The target is a DUF4242 domain-containing protein from Streptomycetaceae, and the sequence shown may be just one domain of it.

Target sequence: MYLTKTTVDTPGAAPQSARELHRHLLCSRAGTDCLQHARIDVHEGFVVFNLYVQARDLLDAARVAEQLCCRTMAGAGTCPSWAVRSTEVGP

Starting binder, a 75-residue minibinder: MSYEEHFRSMAINFLGLSPKEADDLLAKMKDPKVTRAEARRILSDLATKAAPNDPEMAKIYTLGPLDVWELMKAQ

Computed backbone of the complex, before any changes:
Amino acid sequence: MYLTKTTVDTPGAAPQSARELHRHLLCSRAGTDCLQHARIDVHEGFVVFNLYVQARDLLDAARVAEQLCCRTMAGAGTCPSWAVRSTEVGP
Amino acid sequence: MSYEEHFRSMAINFLGLSPKEADDLLAKMKDPKVTRAEARRILSDLATKAAPNDPEMAKIYTLGPLDVWELMKAQ
Repeated sequence: MYLTKTTVDTPGAAPQSARELHRHLLCSRAGTDCLQHARIDVHEGFVVFNLYVQARDLLDAARVAEQLCCRTMAGAGTCPSWAVRSTEVGP
Repeated sequence: MSYEEHFRSMAINFLGLSPKEADDLLAKMKDPKVTRAEARRILSDLATKAAPNDPEMAKIYTLGPLDVWELMKAQ
């Protein structure tokens, strides 16, 4: 299990609902149950995804977390200019 | 990373605690007299502060820290 923190820049986006992003995140999961828990914090100009994921190692955890975040942002469709700023793994 | 480290990180990132508040919570939650019902109440109150306008999200934010606390206590 790994704790990941992915920051996604959302320049020019209207305010987003953390609840709606969380719903899109759950809908964007692969069928592998790798995501155990999530918290999404919405800020002006960026979003933070805190994900508790099952993964083989640190690099795989970062890859899985970023893929989930990218699918969520694309599926939500509220910010066409979003981009992943960073992903941190562990405490 | 130990389950204590996971719990501390969840206290910060899921419950919105400062590092000092997370350390204090960890010490409190390690007390063997704390029951699951008490642990759930403590964590639910914190999750409510972290999501004050969304009770359903507060319930969801309680689940991760509670699960890790149970794993921590089972060690």

The site spans target strand residues, including Leu3, His37, Ala38, Arg39, Asn50 and Tyr52, with Arg19 and His22 on a helix. The binder meets it mainly through its first and fourth helices. All structures and binding effects described here are computed, not measured. Each variant carries one or two swaps in the binder and is compared with the parent sequence, the best design up to that point.

## Variant 1: position 64

Gly64, in the binder's fourth helix, only grazes the target's His37. What does histidine in place of Gly64 do?

Result: The swap is predicted to diminish binding, and no reliable pose emerges. There may be little room for a ring where glycine sits.

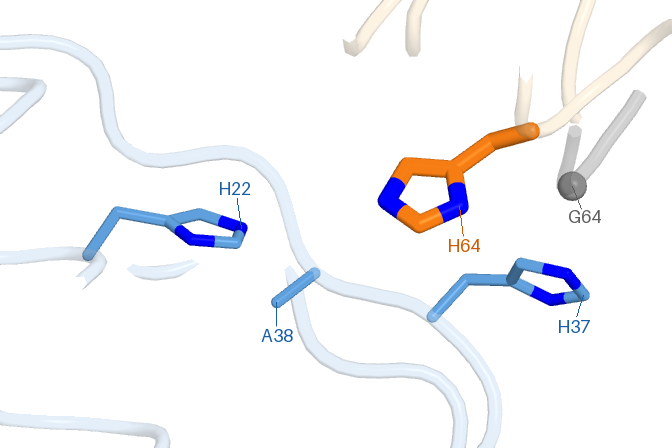
Histidine in place of Gly64 near the target's His22, His37 and Ala38, with the old residue gray, the new one orange and target residues blue. Each close-up shows one of several predicted models, with close polar atoms joined by dashes; the description keeps to bonds found in a majority of the models.

## Variant 2: positions 9 and 14

In the first helix, Ser9 brushes the target's Leu3 and Pro91. Phe14 rests against the target's His37, Ala38, Arg39 and Asn50, with a backbone hydrogen bond to Arg39. How do asparagine in place of Ser9 and leucine in place of Phe14 fare together?

Result: Predicted affinity is lower, and the pose is uncertain. Losing the broad aromatic ring is a plausible cause, though the pairing prevents a firm verdict.

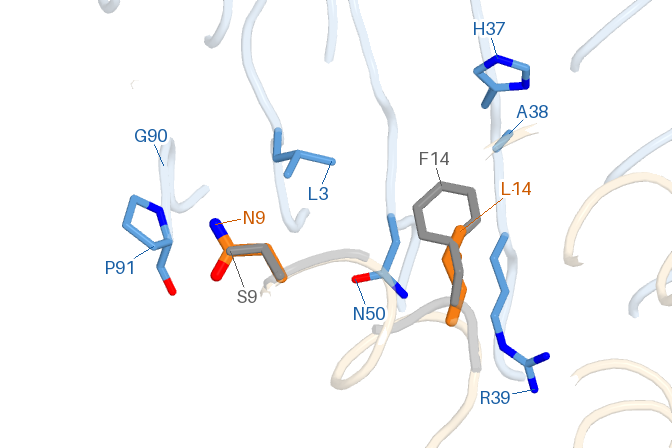
Asparagine for Ser9 and leucine for Phe14, overlaid on the parent's pose near the target's Leu3, His37, Arg39 and Pro91.

## Variant 3: position 67

Asp67, in the fourth helix, hydrogen-bonds to the target's His37. What follows from leucine in place of Asp67?

Result: The calculation disfavors it and cannot place the binder with confidence. Leucine is similar in size but has no polar side-chain atoms, so the missing bond probably matters.

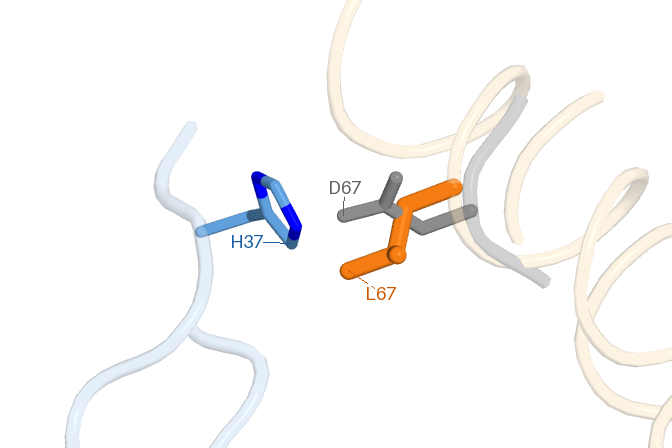
Leucine in place of Asp67, beside the target's His37.

## Variant 4: positions 60 and 64

On the fourth helix, Ile60 leans on the target's His22, and Gly64 skims the target's His37. What happens with tyrosine in place of both Ile60 and Gly64?

Result: The pair is predicted to diminish binding, with no dependable pose. Two large rings a turn apart may crowd this face of the helix.

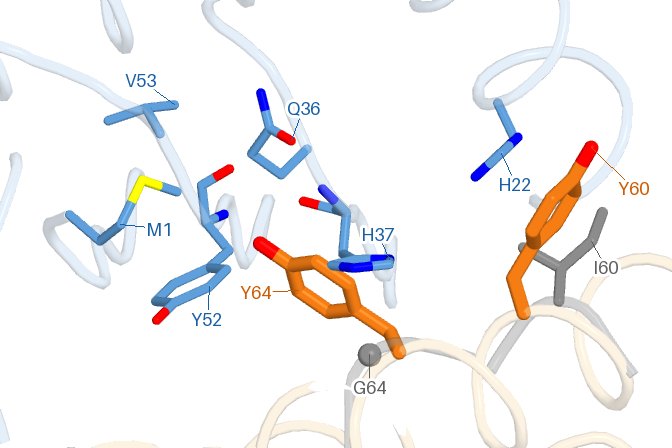
Tyrosines for Ile60 and Gly64, overlaid on the parent's pose near the target's His22, His37 and Tyr52.

## Variant 5: position 51

Ala51, in a loop after the third helix, has no lasting contact with the target. Does threonine in place of Ala51 make a difference?

Result: This swap is predicted to boost binding greatly. Thr51 hydrogen-bonds to the target's Arg39, and the binder's Tyr61 gains contact with the target's Ala38. Threonine's small, hydroxyl-bearing side chain likely helps secure an arginine that the binder already surrounds. This variant becomes the parent sequence.

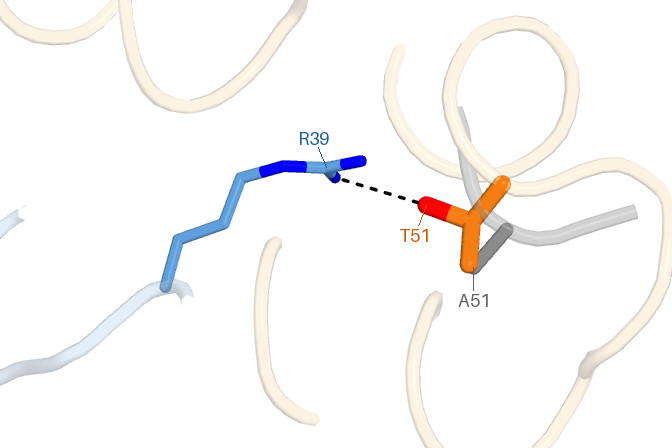
Threonine in place of Ala51, beside the target's Arg39.

## Variant 6: positions 10 and 60

Met10, in the first helix, lies against the target's His37 and Tyr52, while Ile60 now only grazes the target's His22. What comes of valine in place of Met10 with serine in place of Ile60?

Result: Predicted affinity is far lower, and the binder's position is in doubt. Both swaps shorten a hydrophobic side chain, so either could leave a gap.

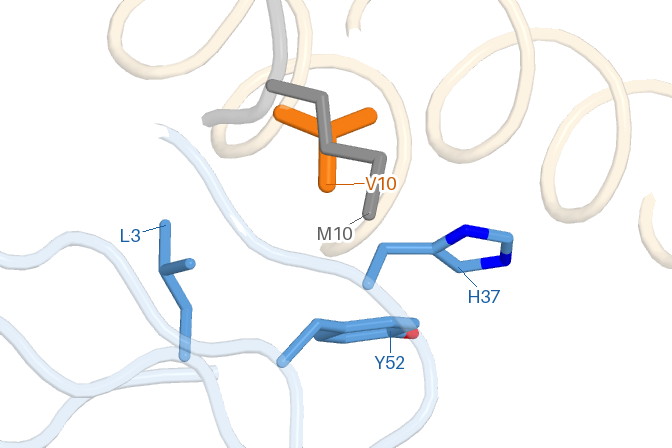
Valine in place of Met10, near the target's Leu3, His37 and Tyr52.

## Variant 7: position 63

Leu63, in the fourth helix, makes only glancing contact with the target's His37. How does glutamate in place of Leu63 perform?

Result: It is strongly disfavored by the calculation. Glu63 touches that histidine just as lightly, so the contacts offer no explanation. One possibility is repulsion from the binder's own Asp67, a turn away.

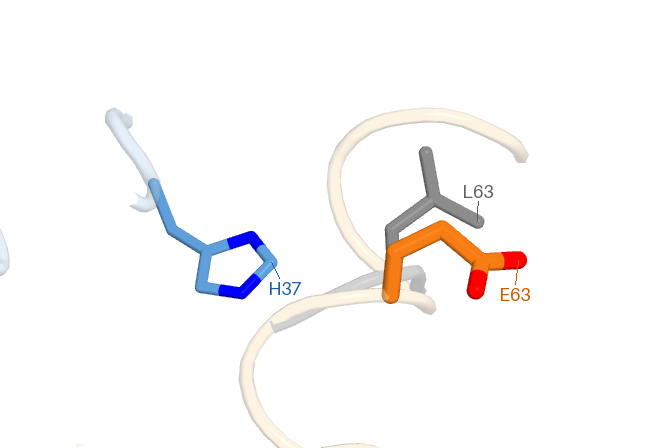
Glutamate in place of Leu63, near the target's His37.

## Variant 8: position 57

Met57, in the fourth helix, nestles against the target's Arg19 and His22. What is the effect of tryptophan in place of Met57?

Result: The swap is predicted to diminish binding sharply, and no trustworthy pose is found. A rigid double ring probably cannot follow the target's helix as a slim, flexible methionine does.

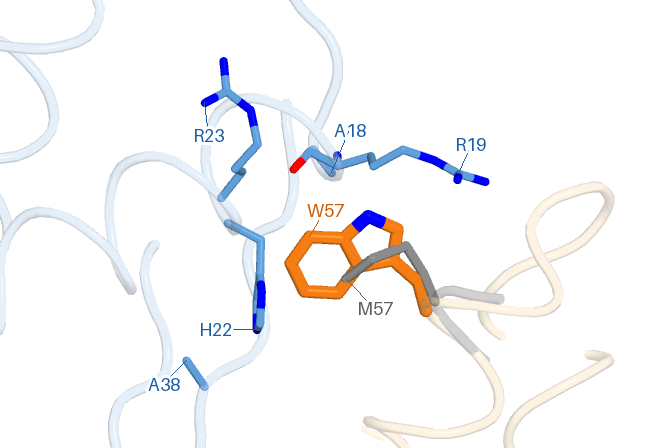
Tryptophan for Met57, overlaid on the parent's pose near the target's Arg19, His22 and Arg23.

## Variant 9: position 10

Met10 contacts two target rings, His37 and Tyr52. What does tyrosine in place of Met10 bring?

Result: Predicted affinity is much lower, and the pose is unreliable. Together with the earlier valine variant, this suggests a space suited to a long, pliable chain, although only tyrosine is tested alone.

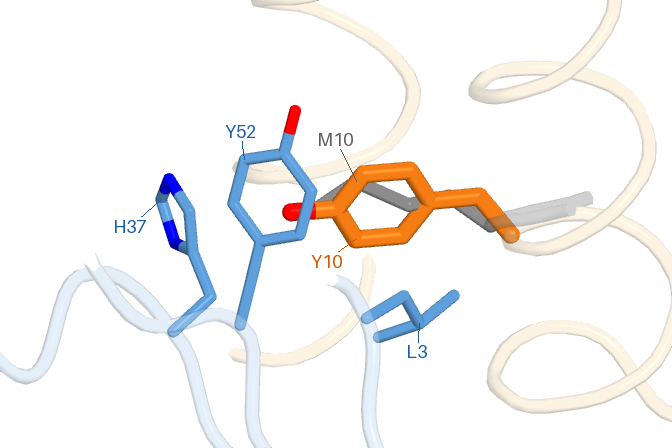
Tyrosine in place of Met10, near the target's Leu3, His37 and Tyr52.

## Variant 10: positions 9 and 54

Ser9 lightly touches the target's Leu3 and Pro91, and the binder's loop residue Asp54 forms a salt bridge with the target's Arg19. What happens with asparagine in place of both Ser9 and Asp54?

Result: The calculation strongly disfavors the pair and leaves the pose unresolved. Asparagine keeps aspartate's shape but lacks the charge needed for a salt bridge. That loss may be responsible, though Asn9 could contribute.

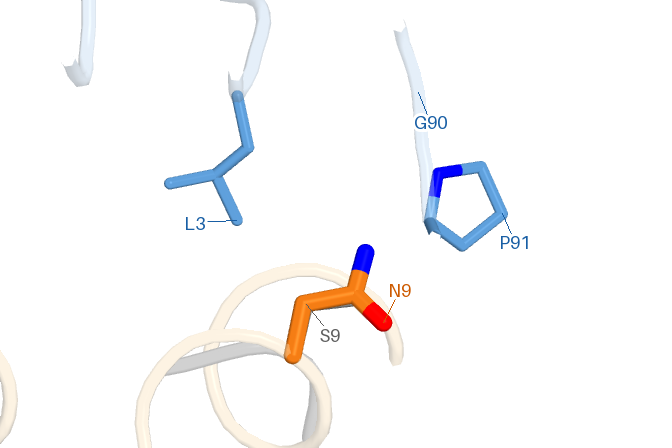
Asparagine for Ser9, overlaid on the parent's pose near the target's Leu3, Gly90 and Pro91.

## Variant 11: position 14

Phe14 covers the target's His37, Ala38, Arg39 and Asn50 and makes a backbone hydrogen bond to Arg39. What about tyrosine in place of Phe14?

Result: Predicted affinity is far lower, with no convincing pose. Tyrosine adds only a hydroxyl, so the ring's tip may sit where there is neither room nor a polar partner for one.

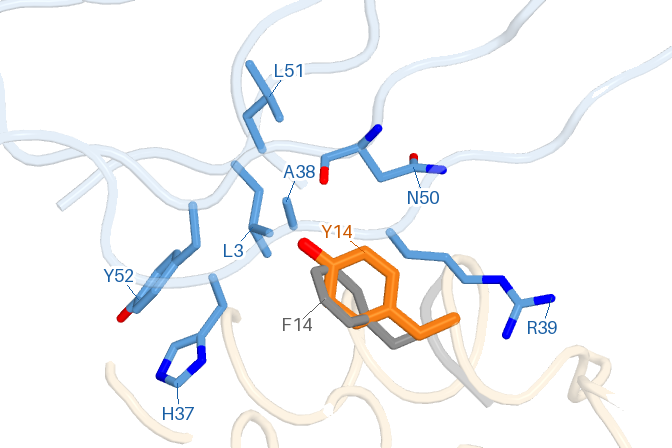
Tyrosine for Phe14, overlaid on the parent's pose near the target's Leu3, His37, Arg39 and Asn50.

## Variant 12: position 14

Phe14 still lies across the target's His37, Ala38, Arg39 and Asn50. How does leucine in place of Phe14 do on its own?

Result: It is predicted to diminish binding greatly, again without a reliable pose. Since both leucine and tyrosine fare poorly, this spot seems to need phenylalanine's particular flat, nonpolar shape.

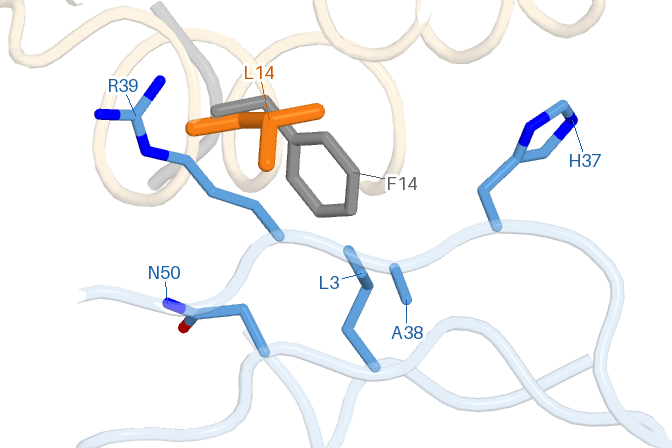
Leucine for Phe14, overlaid on the parent's pose near the target's His37, Ala38, Arg39 and Asn50.

## Variant 13: position 63

Leu63 sits at the fringe of the interface, just reaching the target's His37. What does lysine in place of Leu63 do?

Result: The swap is favored by the calculation. Lys63 still only grazes that histidine, and the binder's Gly64 loses a backbone hydrogen bond to it, so the contacts do not explain the gain. The contrast with glutamate hints at charge: lysine might steady the helix by pairing with the binder's Asp67. The parent sequence now carries Thr51 and Lys63.

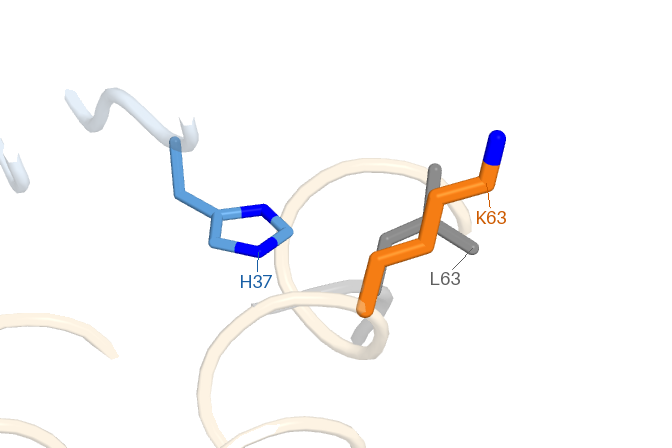
Lysine in place of Leu63, near the target's His37.

## Variant 14: positions 13 and 16

Asn13, in the first helix, hydrogen-bonds to the target's Lys5 and touches the target's Asn50. Gly16, in the following loop, has no persistent target contact. How do alanine in place of Asn13 and lysine in place of Gly16 work out?

Result: Predicted affinity is higher. Lys16 forms a salt bridge with the target's Asp41 and lies along the target's Arg39, despite their like charges. Ala13 keeps only the Asn50 contact. The binder's His6 stops packing against the target's Tyr52, and Phe14 loses touch with the target's Asn50. The salt bridge may outweigh these losses, but neither swap is isolated. Both join the parent sequence.

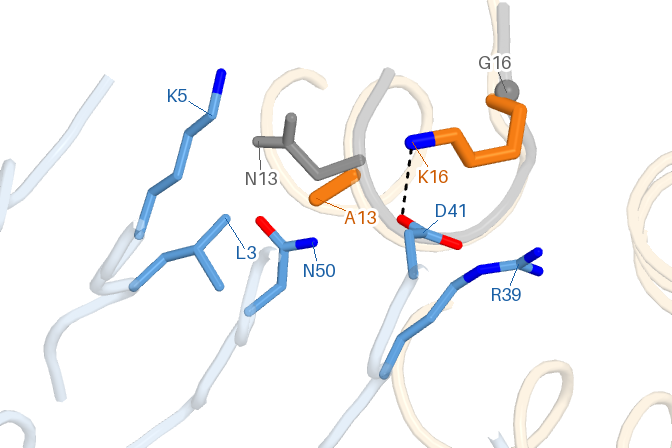
Alanine for Asn13 and lysine for Gly16, near the target's Lys5, Arg39, Asp41 and Asn50.

## Variant 15: positions 6 and 64

His6, in the first helix, touches the target's Met1 and hydrogen-bonds to the target's Tyr52, while Gly64 skims the target's His37. What results from valine in place of His6 with glutamate in place of Gly64?

Result: The pair is heavily disfavored by the calculation. Val6 touches both of the old partners but makes no hydrogen bond, and Glu64 packs against and hydrogen-bonds to the target's His37. The binder's Met1, Ser9 and Met10 gain contacts with the target's Tyr52. Meanwhile, its Asp67, Val68 and Ala13 lose their links to the target's His37, Tyr52 and Asn50, respectively. The binder seems to shift into a poorer fit, which either swap could cause.

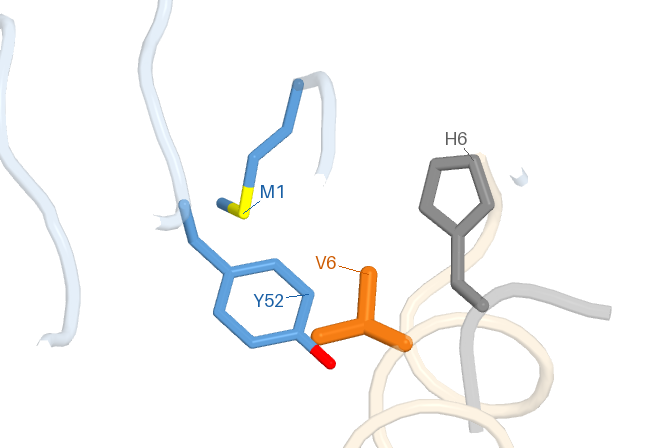
Valine in place of His6, near the target's Met1 and Tyr52.

## Variant 16: positions 6 and 13

His6 contacts the target's Met1 and Tyr52, and Ala13 rests on the target's Asn50. What happens with glutamine in place of His6 and asparagine in place of Ala13?

Result: Predicted affinity is lower. Gln6 hydrogen-bonds to and packs against the target's Tyr52 but no longer reaches the target's Met1. Asn13 recovers its bond to the target's Lys5, and Phe14 again touches the target's Asn50. These mostly added contacts do not explain the decline, though losing histidine's ring or alanine's helix-forming tendency might.

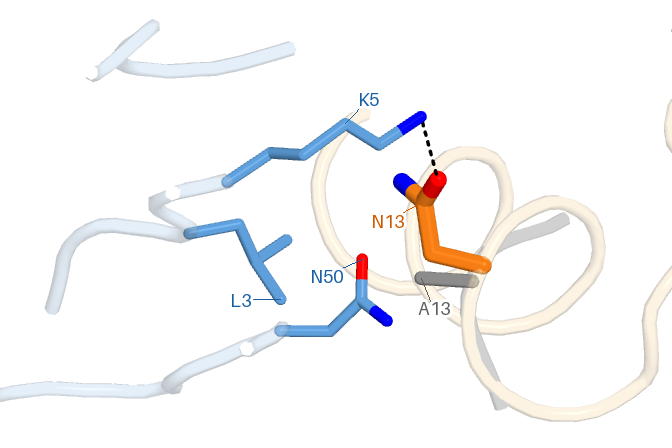
Asparagine in place of Ala13, near the target's Leu3, Lys5 and Asn50.

## Variant 17: position 61

Tyr61, in the fourth helix, lies against the target's Arg39. How does methionine in place of Tyr61 compare?

Result: The swap is predicted to diminish binding substantially. Met61 touches the same arginine, so the difference probably lies in the kind of contact. An aromatic ring can attract arginine's flat, positively charged end in a way methionine cannot match.

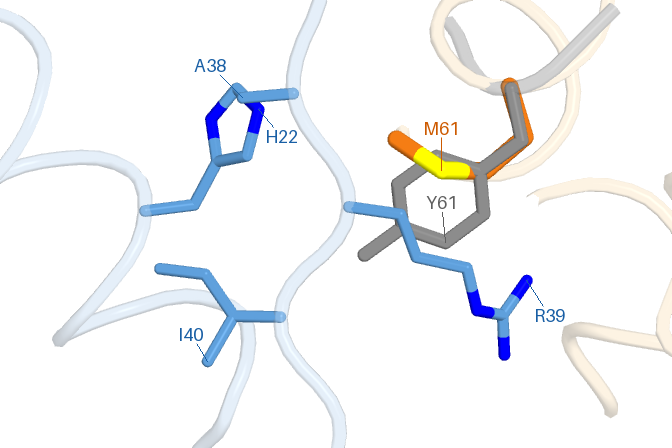
Methionine in place of Tyr61, near the target's His22, Ala38, Arg39 and Ile40.

## Variant 18: positions 16 and 54

Lys16 runs beside the target's Arg39 and forms a salt bridge with the target's Asp41, while Asp54 forms one with the target's Arg19. What do phenylalanine in place of Lys16 and asparagine in place of Asp54 do?

Result: The calculation disfavors them by a wide margin. Phe16 rests on the target's Arg39 and Asp41, and Asn54 hydrogen-bonds to the target's Arg19. The partners remain but both salt bridges are gone, a likely cost that cannot be divided between the swaps.

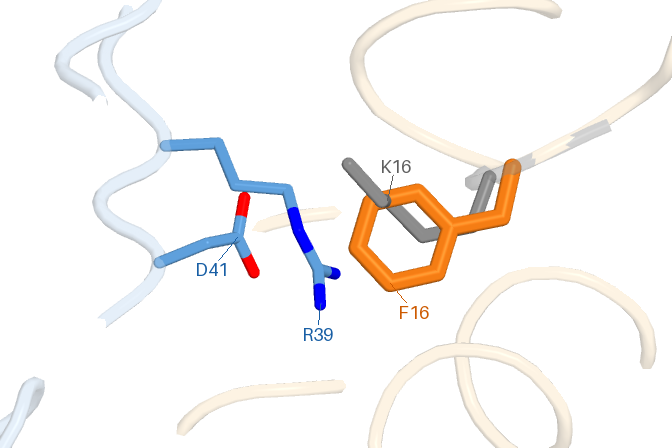
Phenylalanine in place of Lys16, near the target's Arg39 and Asp41.

## Variant 19: position 57

In this parent sequence, Met57 sits against the target's His22. What comes of arginine in place of Met57?

Result: Predicted affinity is much lower, and the pose is doubtful. Arginine brings positive charge near the target's Arg19 and, like tryptophan, is bulkier than methionine. A modest, nonpolar chain appears to fit better.

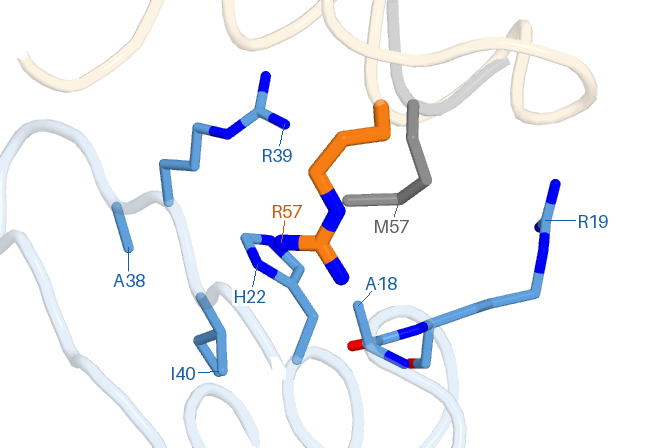
Arginine for Met57, overlaid on the parent's pose near the target's Arg19, His22 and Arg39.

## The resulting design

The best design overall is variant 14, which differs from the start by Ala13, Lys16, Thr51 and Lys63. Its predicted affinity is far higher than the starting binder's, and its interface is modelled with confidence.

Final sequence: MSYEEHFRSMAIAFLKLSPKEADDLLAKMKDPKVTRAEARRILSDLATKATPNDPEMAKIYTKGPLDVWELMKAQ

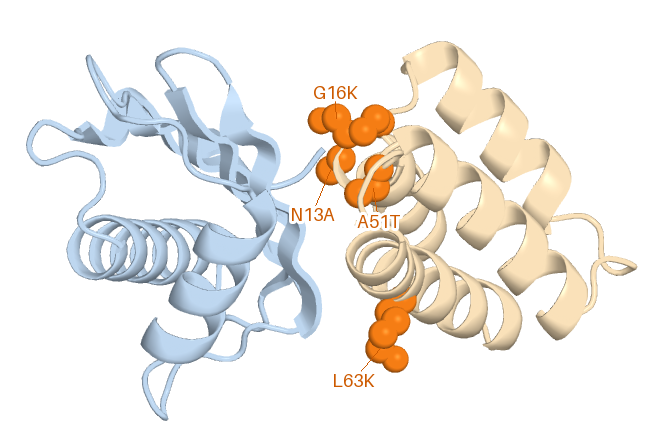
The whole final complex, with the target pale blue, the binder pale orange and side chains that differ from the start as orange spheres.

## What this target wants

The predictions favor a binder that surrounds the target's Arg39, with phenylalanine at 14, tyrosine at 61, a backbone hydrogen bond from Ala50 and a hydrogen bond from threonine at 51. They favor methionine at 10 against the target's His37 and Tyr52, methionine at 57 against the target's His22, and aspartate at 67 bonding to the target's His37. The binder's His6 and Val68 complete the contacts with the target's Tyr52.

At the edges, the calculations prefer lysine at 16 facing the target's Asp41, aspartate at 54 facing the target's Arg19, and alanine at 13, although these are tested only in paired swaps. Lysine is preferred at 63, where glutamate is strongly disfavored.

The changes to avoid, by these predictions, are bulk at Gly64, larger side chains at Met10 or Met57, even conservative swaps at Phe14, loss of the ring at Tyr61, and removal of the charged groups that meet the target.